# An antibody Fv against a Novosphingobium peptidyl-prolyl cis-trans isomerase

The surface covered on this isomerase centered on strands bearing aromatic and methionine side chains, beside an acidic loop, with helices on either flank. All structures and binding effects described here were computed, and none was measured.

Target sequence: MMPGNAGRLAALVLAAAVSLGAAPASTAPAAPSPAAASVAPKVRVETLTPGTGEKPPEHSYVLINYKGMLPDGTVFDENQKMPMALDEVVPGFALGLVQMQRGGKYKLTIPPELGYGAQASGPIPANATLVFEIDLLDFKTPDEIAVMQQMHDQQLQGQQAPAPAPQPGQ

Starting antibody: VH: EVQLVESGGGLVQPGGSLRLSCAASGFNFSGYSMSWVRQAPGKGPEWVANIYYWNGTTHYVDSVKGRFTISRDNAKNSLYLQMNSLRAEDTAVYYCARSSLTGRALDYWGQGTLVTVSS VL: DIQMTQSPSSLSASVGDRVTVTCRASEFILYYLNWYQQKPGKAPKVLIYAADKLESGVPSRFSGSGSGTDFTLTISSLQPEDFATYYCQQDLRYPLTFGQGTKLEIK

The two are predicted to dock like this:
Amino acid sequence: MMPGNAGRLAALVLAAAVSLGAAPASTAPAAPSPAAASVAPKVRVETLTPGTGEKPPEHSYVLINYKGMLPDGTVFDENQKMPMALDEVVPGFALGLVQMQRGGKYKLTIPPELGYGAQASGPIPANATLVFEIDLLDFKTPDEIAVMQQMHDQQLQGQQAPAPAPQPGQ
Amino acid sequence: EVQLVESGGGLVQPGGSLRLSCAASGFNFSGYSMSWVRQAPGKGPEWVANIYYWNGTTHYVDSVKGRFTISRDNAKNSLYLQMNSLRAEDTAVYYCARSSLTGRALDYWGQGTLVTVSS
Amino acid sequence: DIQMTQSPSSLSASVGDRVTVTCRASEFILYYLNWYQQKPGKAPKVLIYAADKLESGVPSRFSGSGSGTDFTLTISSLQPEDFATYYCQQDLRYPLTFGQGTKLEIK
């Protein structure tokens, strides 16, 4: 028994599902006319429940619930209160998240050429369209984290010595 | 089953060079970001470098910048660490590790290869 | 760099005990904290990711909690195979950094 298989599969599938850097690898269908070929594939974001006004800017750290599905509704991955750095996820997932408002619920659709591509992986068939339901619970910018740190340091100064000097990275 | 097998460690003099390799099997190597992590005797792990699978972006701990180069060859399912200008403080067991979907939790590690830098 | 400080450095405990290990970050890392177990002669193995999420296949006696700068790993009923060194690690910002470890020994 390999108890880590489900966790590894879930982790693998999420990364593959949101990778815009995973260019379509499969043989394309017969090319349409040149006019039709000008339409590039995109991720699609549908609002299910509107959020409160703000969208995460670039470089944000988000907190989400998500459910990843095939078009027939088969769930291949899900998680609750999952933190993600927009700079550290595949660009396509980040491009979807920057369109979402704090507190909202969204449906993100990823075509195969922007998803896992031609290679089947676990429950994901080759050339699969992937559907995610996402709750954007919260996000923080680097500036907001710095402010939180400053407020925390002020509280500690009321109880303890000042924060130590930053140490070298070596 | 996921396997990561490091090789290329050994004894080297300060200022010398080594090239570490990590052979991957049991998973789609080209779909995962990868890291090198080292652990000096009696110490905790130290993350050294990583490389993203989608665009090849790399990051390094400051102590190895300019001396170490992480690279990958997806056709060979292999990760590499070129180590130049080696110093005594580089002495450690070097692990190849796989990043999770969130980018940085290291969900599989090899057994490591020992690098000893000594006169 | 974000320094990760673990406490205690070592502890002795008996099978069946409830054990807690703490980890403090020098800067706010939100929920970007992982816990690893390492047995002698072996590579570390991830137990907890994102502060409180149990890696698949890890026994439910392990749990993580905390956010911001203060984090805790708890083993609710210690088993013989749990005697190991435990490391926390932040993954908010580069360089990724580990704590110095907590060695858990049999009493």
């Amino acid at each position: 028994m390999m108890p880590g298989n489900a966790g590894r599969l879930a982790a693998l599938v999420l990364a593959a599902a949101v990778s815009l850097g995973a260019a379509p690898a499969s043989t394309a269908p017969a090319a349409p006319s040149p006019a039709a070929a000008s339409v590039a594939p995109k991720v699609r974001v549908e609002t299910l429940t509107p959020g409160t006004g703000e969208k995460p800017p670039e470089h944000s750290y988000v907190l989400i619930n998500y459910k990843g599905m095939l078009p027939d509704g088969t769930v291949f991955d899900e998680n609750q209160k999952m933190p993600m750095a927009l700079d550290e996820v595949v660009p396509g997932f980040a491009l979807g998240l920057v369109q979402m408002q704090r507190g909202g619920k969204y449906k993100l659709t990823i075509p195969p050429e922007l998803g896992y591509g031609a290679q089947a992986s676990g429950p994901i068939p080759a050339n699969a369209t992937l559907v995610f339901e996402i709750d954007l619970l919260d996000f923080k910018t680097p500036d907001e984290i710095a402010v939180m740190q400053q407020m925390h340091d002020q509280q500690l100064q009321g109880q303890q010595a000042p924060a130590p000097a930053p140490q070298p990275g070596q | 089953e996921v396997q990561l097998v490091e090789s290329g460690g050994g004894l080297v003099q300060p200022g010398g060079s080594l090239r570490l390799s990590c052979a991957a099997s049991g998973f789609n190597f080209s779909g995962y970001s990868m890291s090198w992590v080292r652990q000096a005797p009696g110490k905790g792990p130290e993350w050294v470098a990583n490389i993203y699978y989608w665009n090849g972006t790399t990051h390094y701990v400051d102590s190895v910048k300019g001396r170490f180069t992480i690279s990958r060859d997806n056709a060979k399912n292999s990760l590499y660490l070129q180590m130049n200008s080696l110093r005594a403080e580089d002495t450690a067991v070097y692990y190849c590790a796989r990043s999770s979907l969130t980018g940085r939790a290291l969900d599989y590690w090899g057994q490591g290869t020992l690098v000893t830098v000594s006169s | 760099d974000i320094q990760m400080t673990q406490s205690p450095s070592s502890l002795s405990a008996s099978v069946g005990d409830r054990v807690t290990v703490t980890c403090r970050a020098s800067e706010f890392i939100l929920y970007y904290l992982n816990w690893y177990q390492q047995k002698p002669g072996k590579a570390p193995k991830v137990l907890i990711y994102a502060a409180d999420k149990l890696e698949s296949g890890v026994p439910s006696r392990f749990s993580g909690s905390g956010s911001g700068t203060d984090f805790t790993l708890t083993i609710s009923s210690l088993q013989p195979e749990d005697f190991a060194t435990y490391y926390c690690q932040q993954d908010l910002r580069y360089p990724l950094t580990f704590g110095q470890g907590t060695k858990l020994e049999i009493k």

Numbering is sequential along each chain. Antibody residues are marked heavy or light, and all others belong to the target. Each candidate was compared with the parent sequence, the best design up to that point.

## 1. Heavy Thr102Asn + light Leu30Gln + light Tyr32Asn + light Arg93Gly

These swaps were strongly disfavored by the calculation, which found no reliable pose. Light Leu30 had rested against Lys140 and Ile145, light Tyr32 against Tyr61, Pro83 and Met84, and heavy Thr102 against Met82. Polar amides may have served these largely nonpolar contacts poorly, though no swap could be blamed individually.

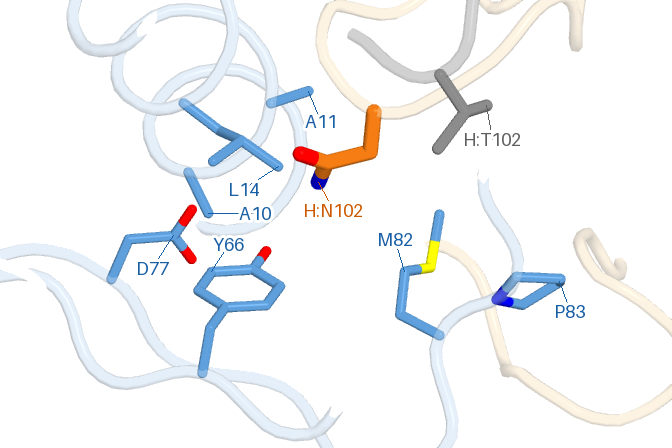
Heavy Thr102Asn overlaid on the parent's pose near Met82 and Pro83, with the old side chain gray, the new orange and target residues blue. The close-ups each come from a single predicted structure, whose polar contacts are dashed; the discussion ignores those that don't recur across predictions.

## 2. Heavy Tyr52Ala

This swap left predicted binding about unchanged. The CDR-H2 tyrosine had touched and hydrogen-bonded to Glu88, whereas alanine made no lasting contact. The tyrosine seemed dispensable, perhaps because heavy Arg104 and light Tyr94 also engaged that glutamate.

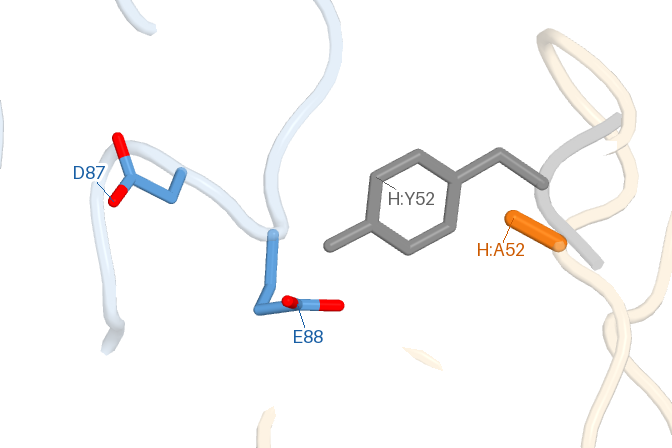
Heavy Tyr52Ala beside Asp87 and Glu88.

## 3. Heavy Arg104Tyr + light Tyr49Gln + light Lys53Glu + light Leu92Met

By the model, this candidate was far less likely to bind, and its placement was uncertain. Heavy Arg104 had formed a salt bridge with Glu88, which tyrosine cannot do. Light Tyr49 and light Lys53 had gripped the Asn79–Met82 stretch, where glutamate could not donate lysine's hydrogen bonds. Either disruption might have mattered.

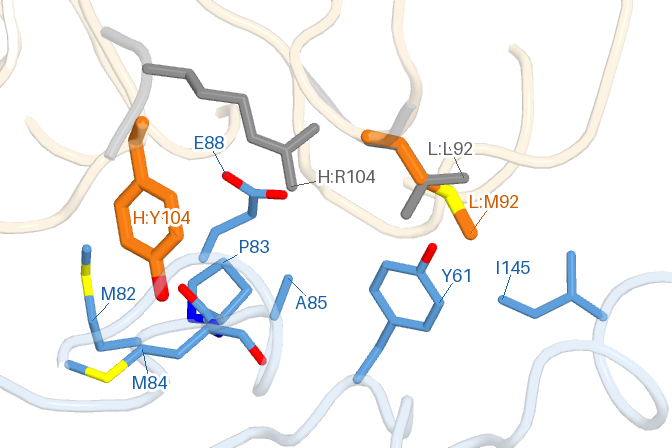
Heavy Arg104Tyr and light Leu92Met overlaid on the parent's pose near Glu88 and Tyr61.

## 4. Heavy Tyr53Trp

The swap was expected to hurt. Tyrosine had leaned on Val90. The larger tryptophan also reached Ala16, Ser19 and Tyr116, hydrogen-bonding to Ser19 as the pose shifted. These added contacts did not explain the setback.

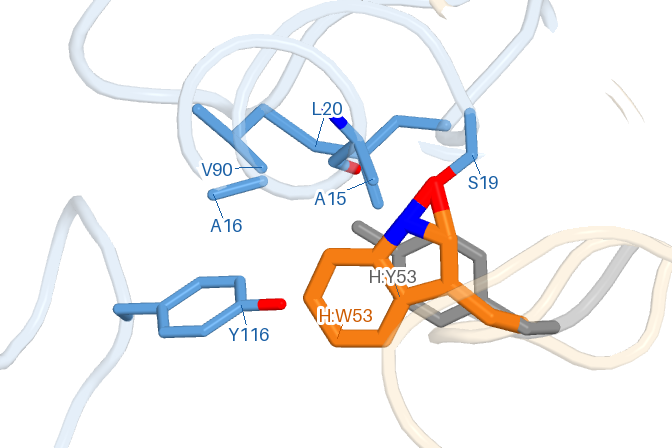
Heavy Tyr53Trp among Ala16, Ser19, Val90 and Tyr116.

## 5. Light Lys53Arg + light Ser56Pro + light Arg93Tyr

The calculation strongly disfavored this combination and gave no dependable pose. Light Lys53 had bonded to the backbone of Gln80 and Lys81, and light Ser56 to that of Pro3, while light Arg93 only grazed Tyr61. Proline cannot donate a hydrogen bond, so a polar anchor may have been lost.

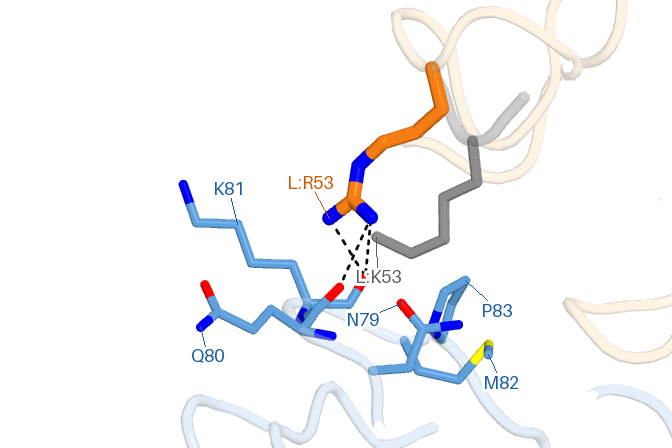
Light Lys53Arg near Asn79, Gln80, Lys81 and Met82.

## 6. Light Lys53Arg

Alone, this swap was expected to hurt badly. Arginine hydrogen-bonded to Asn79 but gave up lysine's packing on Asn79 and Met82 and its bonds to the Gln80 and Lys81 backbone. The charge was unchanged, so this CDR-L2 site apparently needed lysine's slender chain and compact tip. The swap could also have accounted for the previous result.

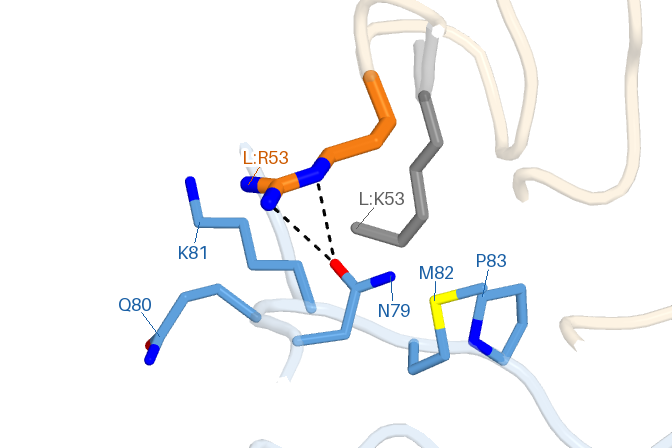
Light Lys53Arg beside the stretch from Asn79 to Pro83.

## 7. Light Tyr32Phe

This swap was favored by the calculation and became part of the parent sequence. The CDR-L1 ring still lay against Tyr61, Pro83 and Met84, but lost its hydrogen bonding to the Met84 and Ala85 backbone. The pose shifted, bringing heavy Asn28 onto Gln119 and heavy Leu101 onto Tyr116. A buried hydroxyl must shed water, and this one may not have repaid that cost.

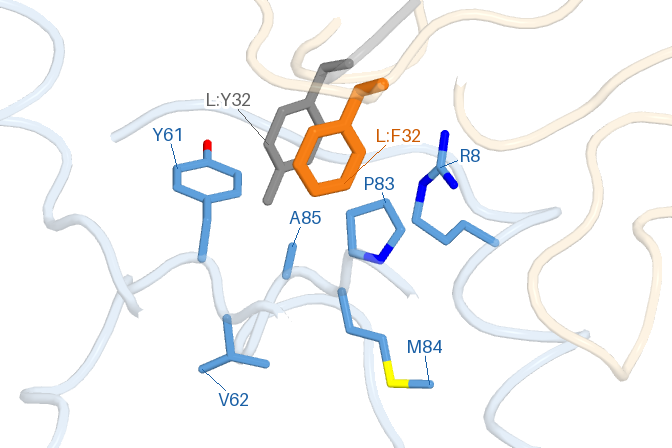
Light Tyr32Phe against Tyr61, Pro83, Met84 and Ala85.

## 8. Heavy Tyr52Arg + heavy Leu101Gln + light Leu92Ile

Together these swaps were expected to help, and all were carried forward. Heavy Arg52 replaced a neutral hydrogen bond to Glu88 with a salt bridge and also bonded to the Asp87 backbone. Heavy Gln101 left leucine's contact with Tyr116 for Ala11 and Leu12, forming a backbone-to-backbone bond with Ala11. Light Ile92 stayed on Tyr61. Charge pairing plausibly contributed, but its share was not isolated.

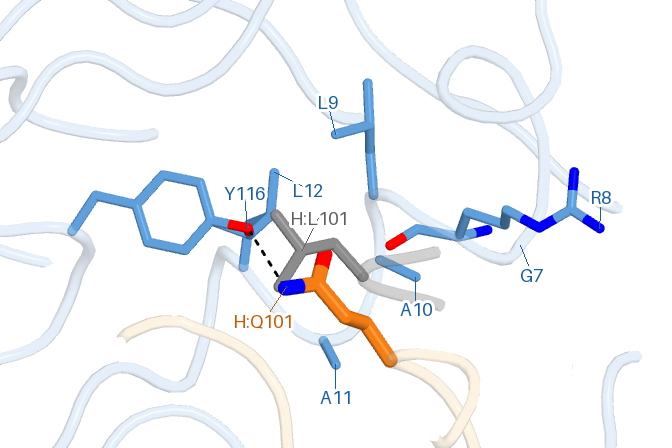
Heavy Leu101Gln near Ala11, Leu12 and Tyr116.

## 9. Heavy Thr102Asn

The calculation was essentially indifferent to this swap, and the parent sequence stood. In CDR-H3, threonine had by now settled on Ala10, whereas asparagine merely brushed Ala10, Ala11, Met82 and Pro83. Close packing there seemed to matter little.

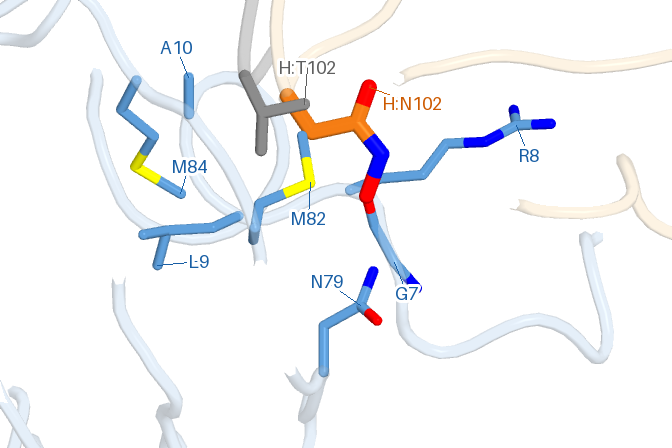
Heavy Thr102Asn near Ala10 and Met82.

## 10. Heavy Asp107Gly

By the model, this candidate was about as likely to bind as its parent, and it was not kept. Neither aspartate nor glycine held a stable contact with the target, which probably explained the tolerance.

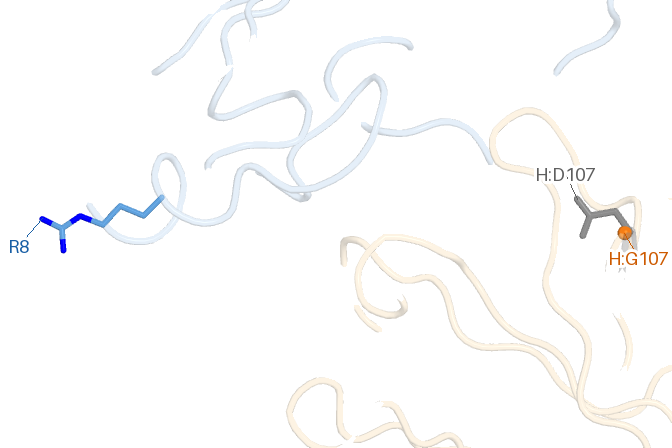
Heavy Asp107Gly with the target's Arg8.

## 11. Heavy Arg98Tyr + light Glu27Asp + light Phe32Leu + light Glu55Asp

This set was disfavored by the calculation. Light Leu32 kept Tyr61 and Pro83 but lost the ring's contacts with Met84 and Ala85. Light Asp27 moved against Gln149, while heavy Tyr98 and light Asp55 had no steady partners. Heavy Ser30 also lost its bond to Gln119. Poorer coverage by leucine was one possible cause.

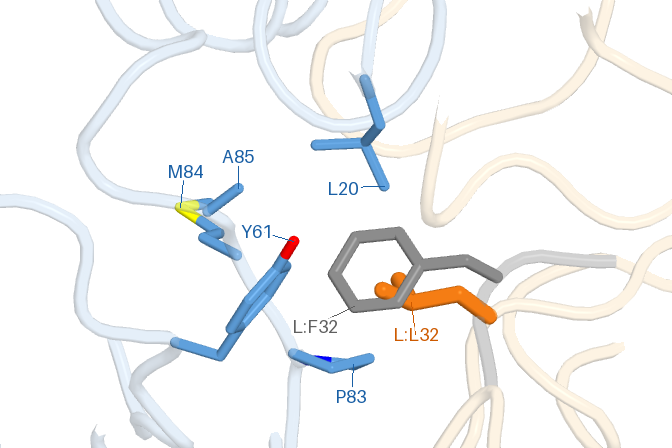
Light Phe32Leu facing Tyr61, Pro83, Met84 and Ala85.

## 12. Heavy Gly31Tyr + heavy Arg52Leu + heavy Arg98Lys + light Tyr49His

These swaps were expected to hurt severely. Heavy Tyr31 gained packing on Tyr116 and Ser121, but both heavy Leu52 and the unchanged heavy Arg104 were left without salt bridges to Glu88. Light His49 retained Met82 but lost tyrosine's bond to Asn79. Since heavy Ala52 had been tolerated earlier, the combined polar losses offered a likelier explanation than that position alone.

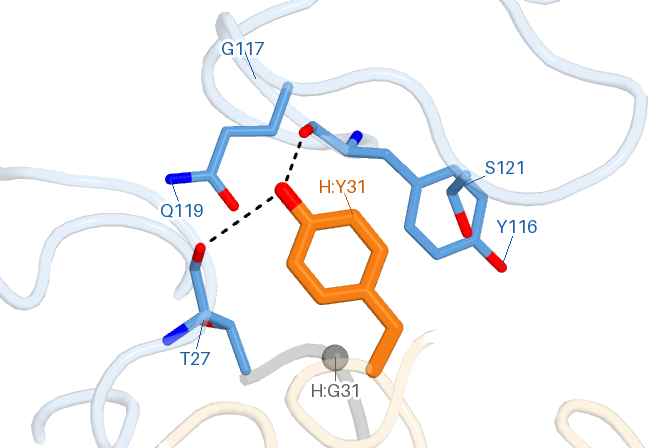
Heavy Gly31Tyr near Tyr116, Gln119 and Ser121.

## 13. Heavy Asn28Thr + heavy Gly31Thr + heavy Tyr53Trp + heavy Thr102Asn

This candidate was more likely to bind, by the model, and became the parent sequence. In CDR-H1, where contact had been faint at both positions, heavy Thr28 bonded to the Ala120 backbone, and heavy Thr31 nestled against Tyr116 and hydrogen-bonded to Ser121. Heavy Trp53 moved from tyrosine's partner Val90 to Ala15, Ala16 and Ser19, and heavy Asn102 met Met82.

Tried singly on earlier parents, the tryptophan had been disfavored and the asparagine neutral. The threonines may therefore have supplied the gain, or the new surroundings may have suited the other swaps better.

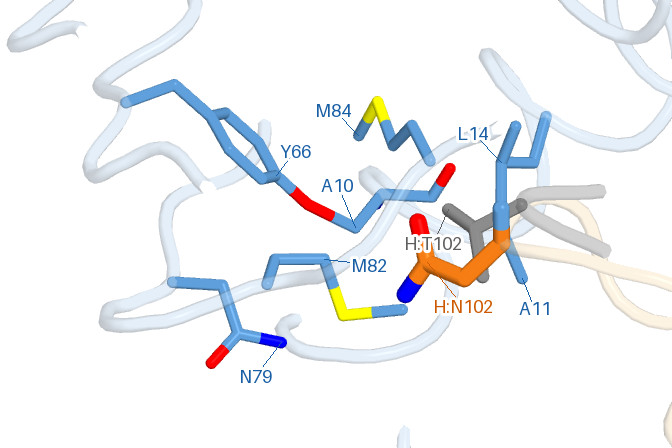
Heavy Thr102Asn near Ala10, Ala11 and Met82.

## 14. Heavy Arg52Lys + heavy Trp54Leu + heavy Asn102Val

These swaps were expected neither to help nor to hurt, and were not retained. Heavy Lys52 preserved the Glu88 salt bridge, heavy Val102 stayed on Met82, and heavy Leu54 touched Pro91 where tryptophan had touched Val18. Conserving the charge pair and nonpolar contact may have been enough.

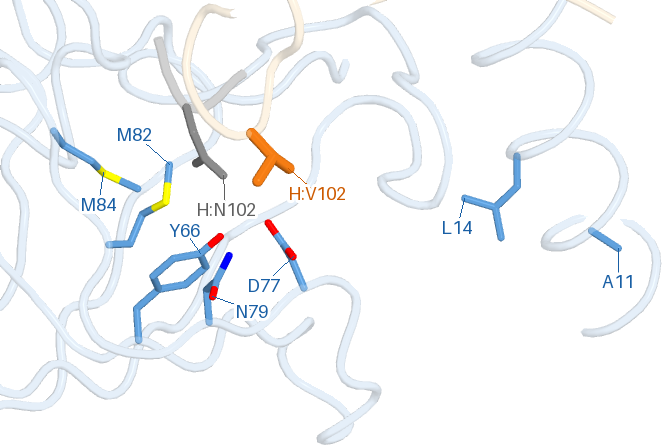
Heavy Asn102Val near Asn79, Met82 and Met84.

## What the target wanted from a binder

Candidate 13 was the best overall, with a confidently modelled interface and far better predicted binding than the starting antibody.

Final antibody: VH: EVQLVESGGGLVQPGGSLRLSCAASGFTFSTYSMSWVRQAPGKGPEWVANIRWWNGTTHYVDSVKGRFTISRDNAKNSLYLQMNSLRAEDTAVYYCARSSQNGRALDYWGQGTLVTVSS VL: DIQMTQSPSSLSASVGDRVTVTCRASEFILYFLNWYQQKPGKAPKVLIYAADKLESGVPSRFSGSGSGTDFTLTISSLQPEDFATYYCQQDIRYPLTFGQGTKLEIK

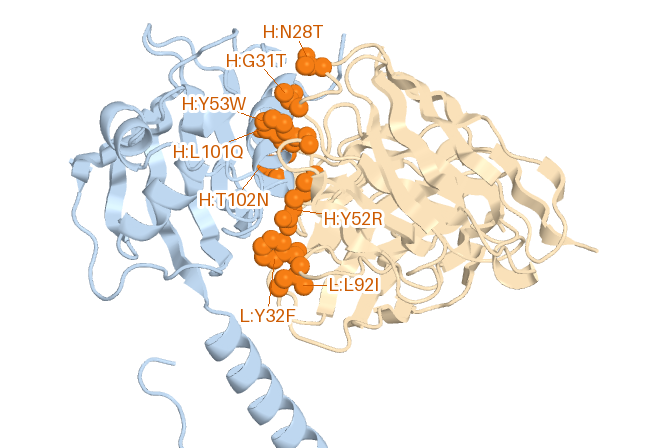
The final complex, with the target pale blue, the binder pale orange and side chains differing from the start as orange spheres.

The predictions favored lysine at light 53 against the Gln80–Lys81 backbone, and phenylalanine at light 32 over Tyr61, Pro83 and Met84. On evidence from combined swaps, they also favored positive side chains at heavy 52 and 104 facing Glu88, tyrosine at light 49 beside Asn79, and small hydroxyl-bearing residues at heavy 28 and 31 near Ala120 and Ser121. Heavy Gln101 and heavy Trp53 covered one flanking helix, and light Phe28 and light Leu30 the other.

Heavy 102 and 107 appeared tolerant. The clearest swap to avoid was arginine at light 53. Candidates that shrank the ring at light 32 or lost Glu88's salt bridges were also disfavored, and added contacts alone did not ensure better predicted binding.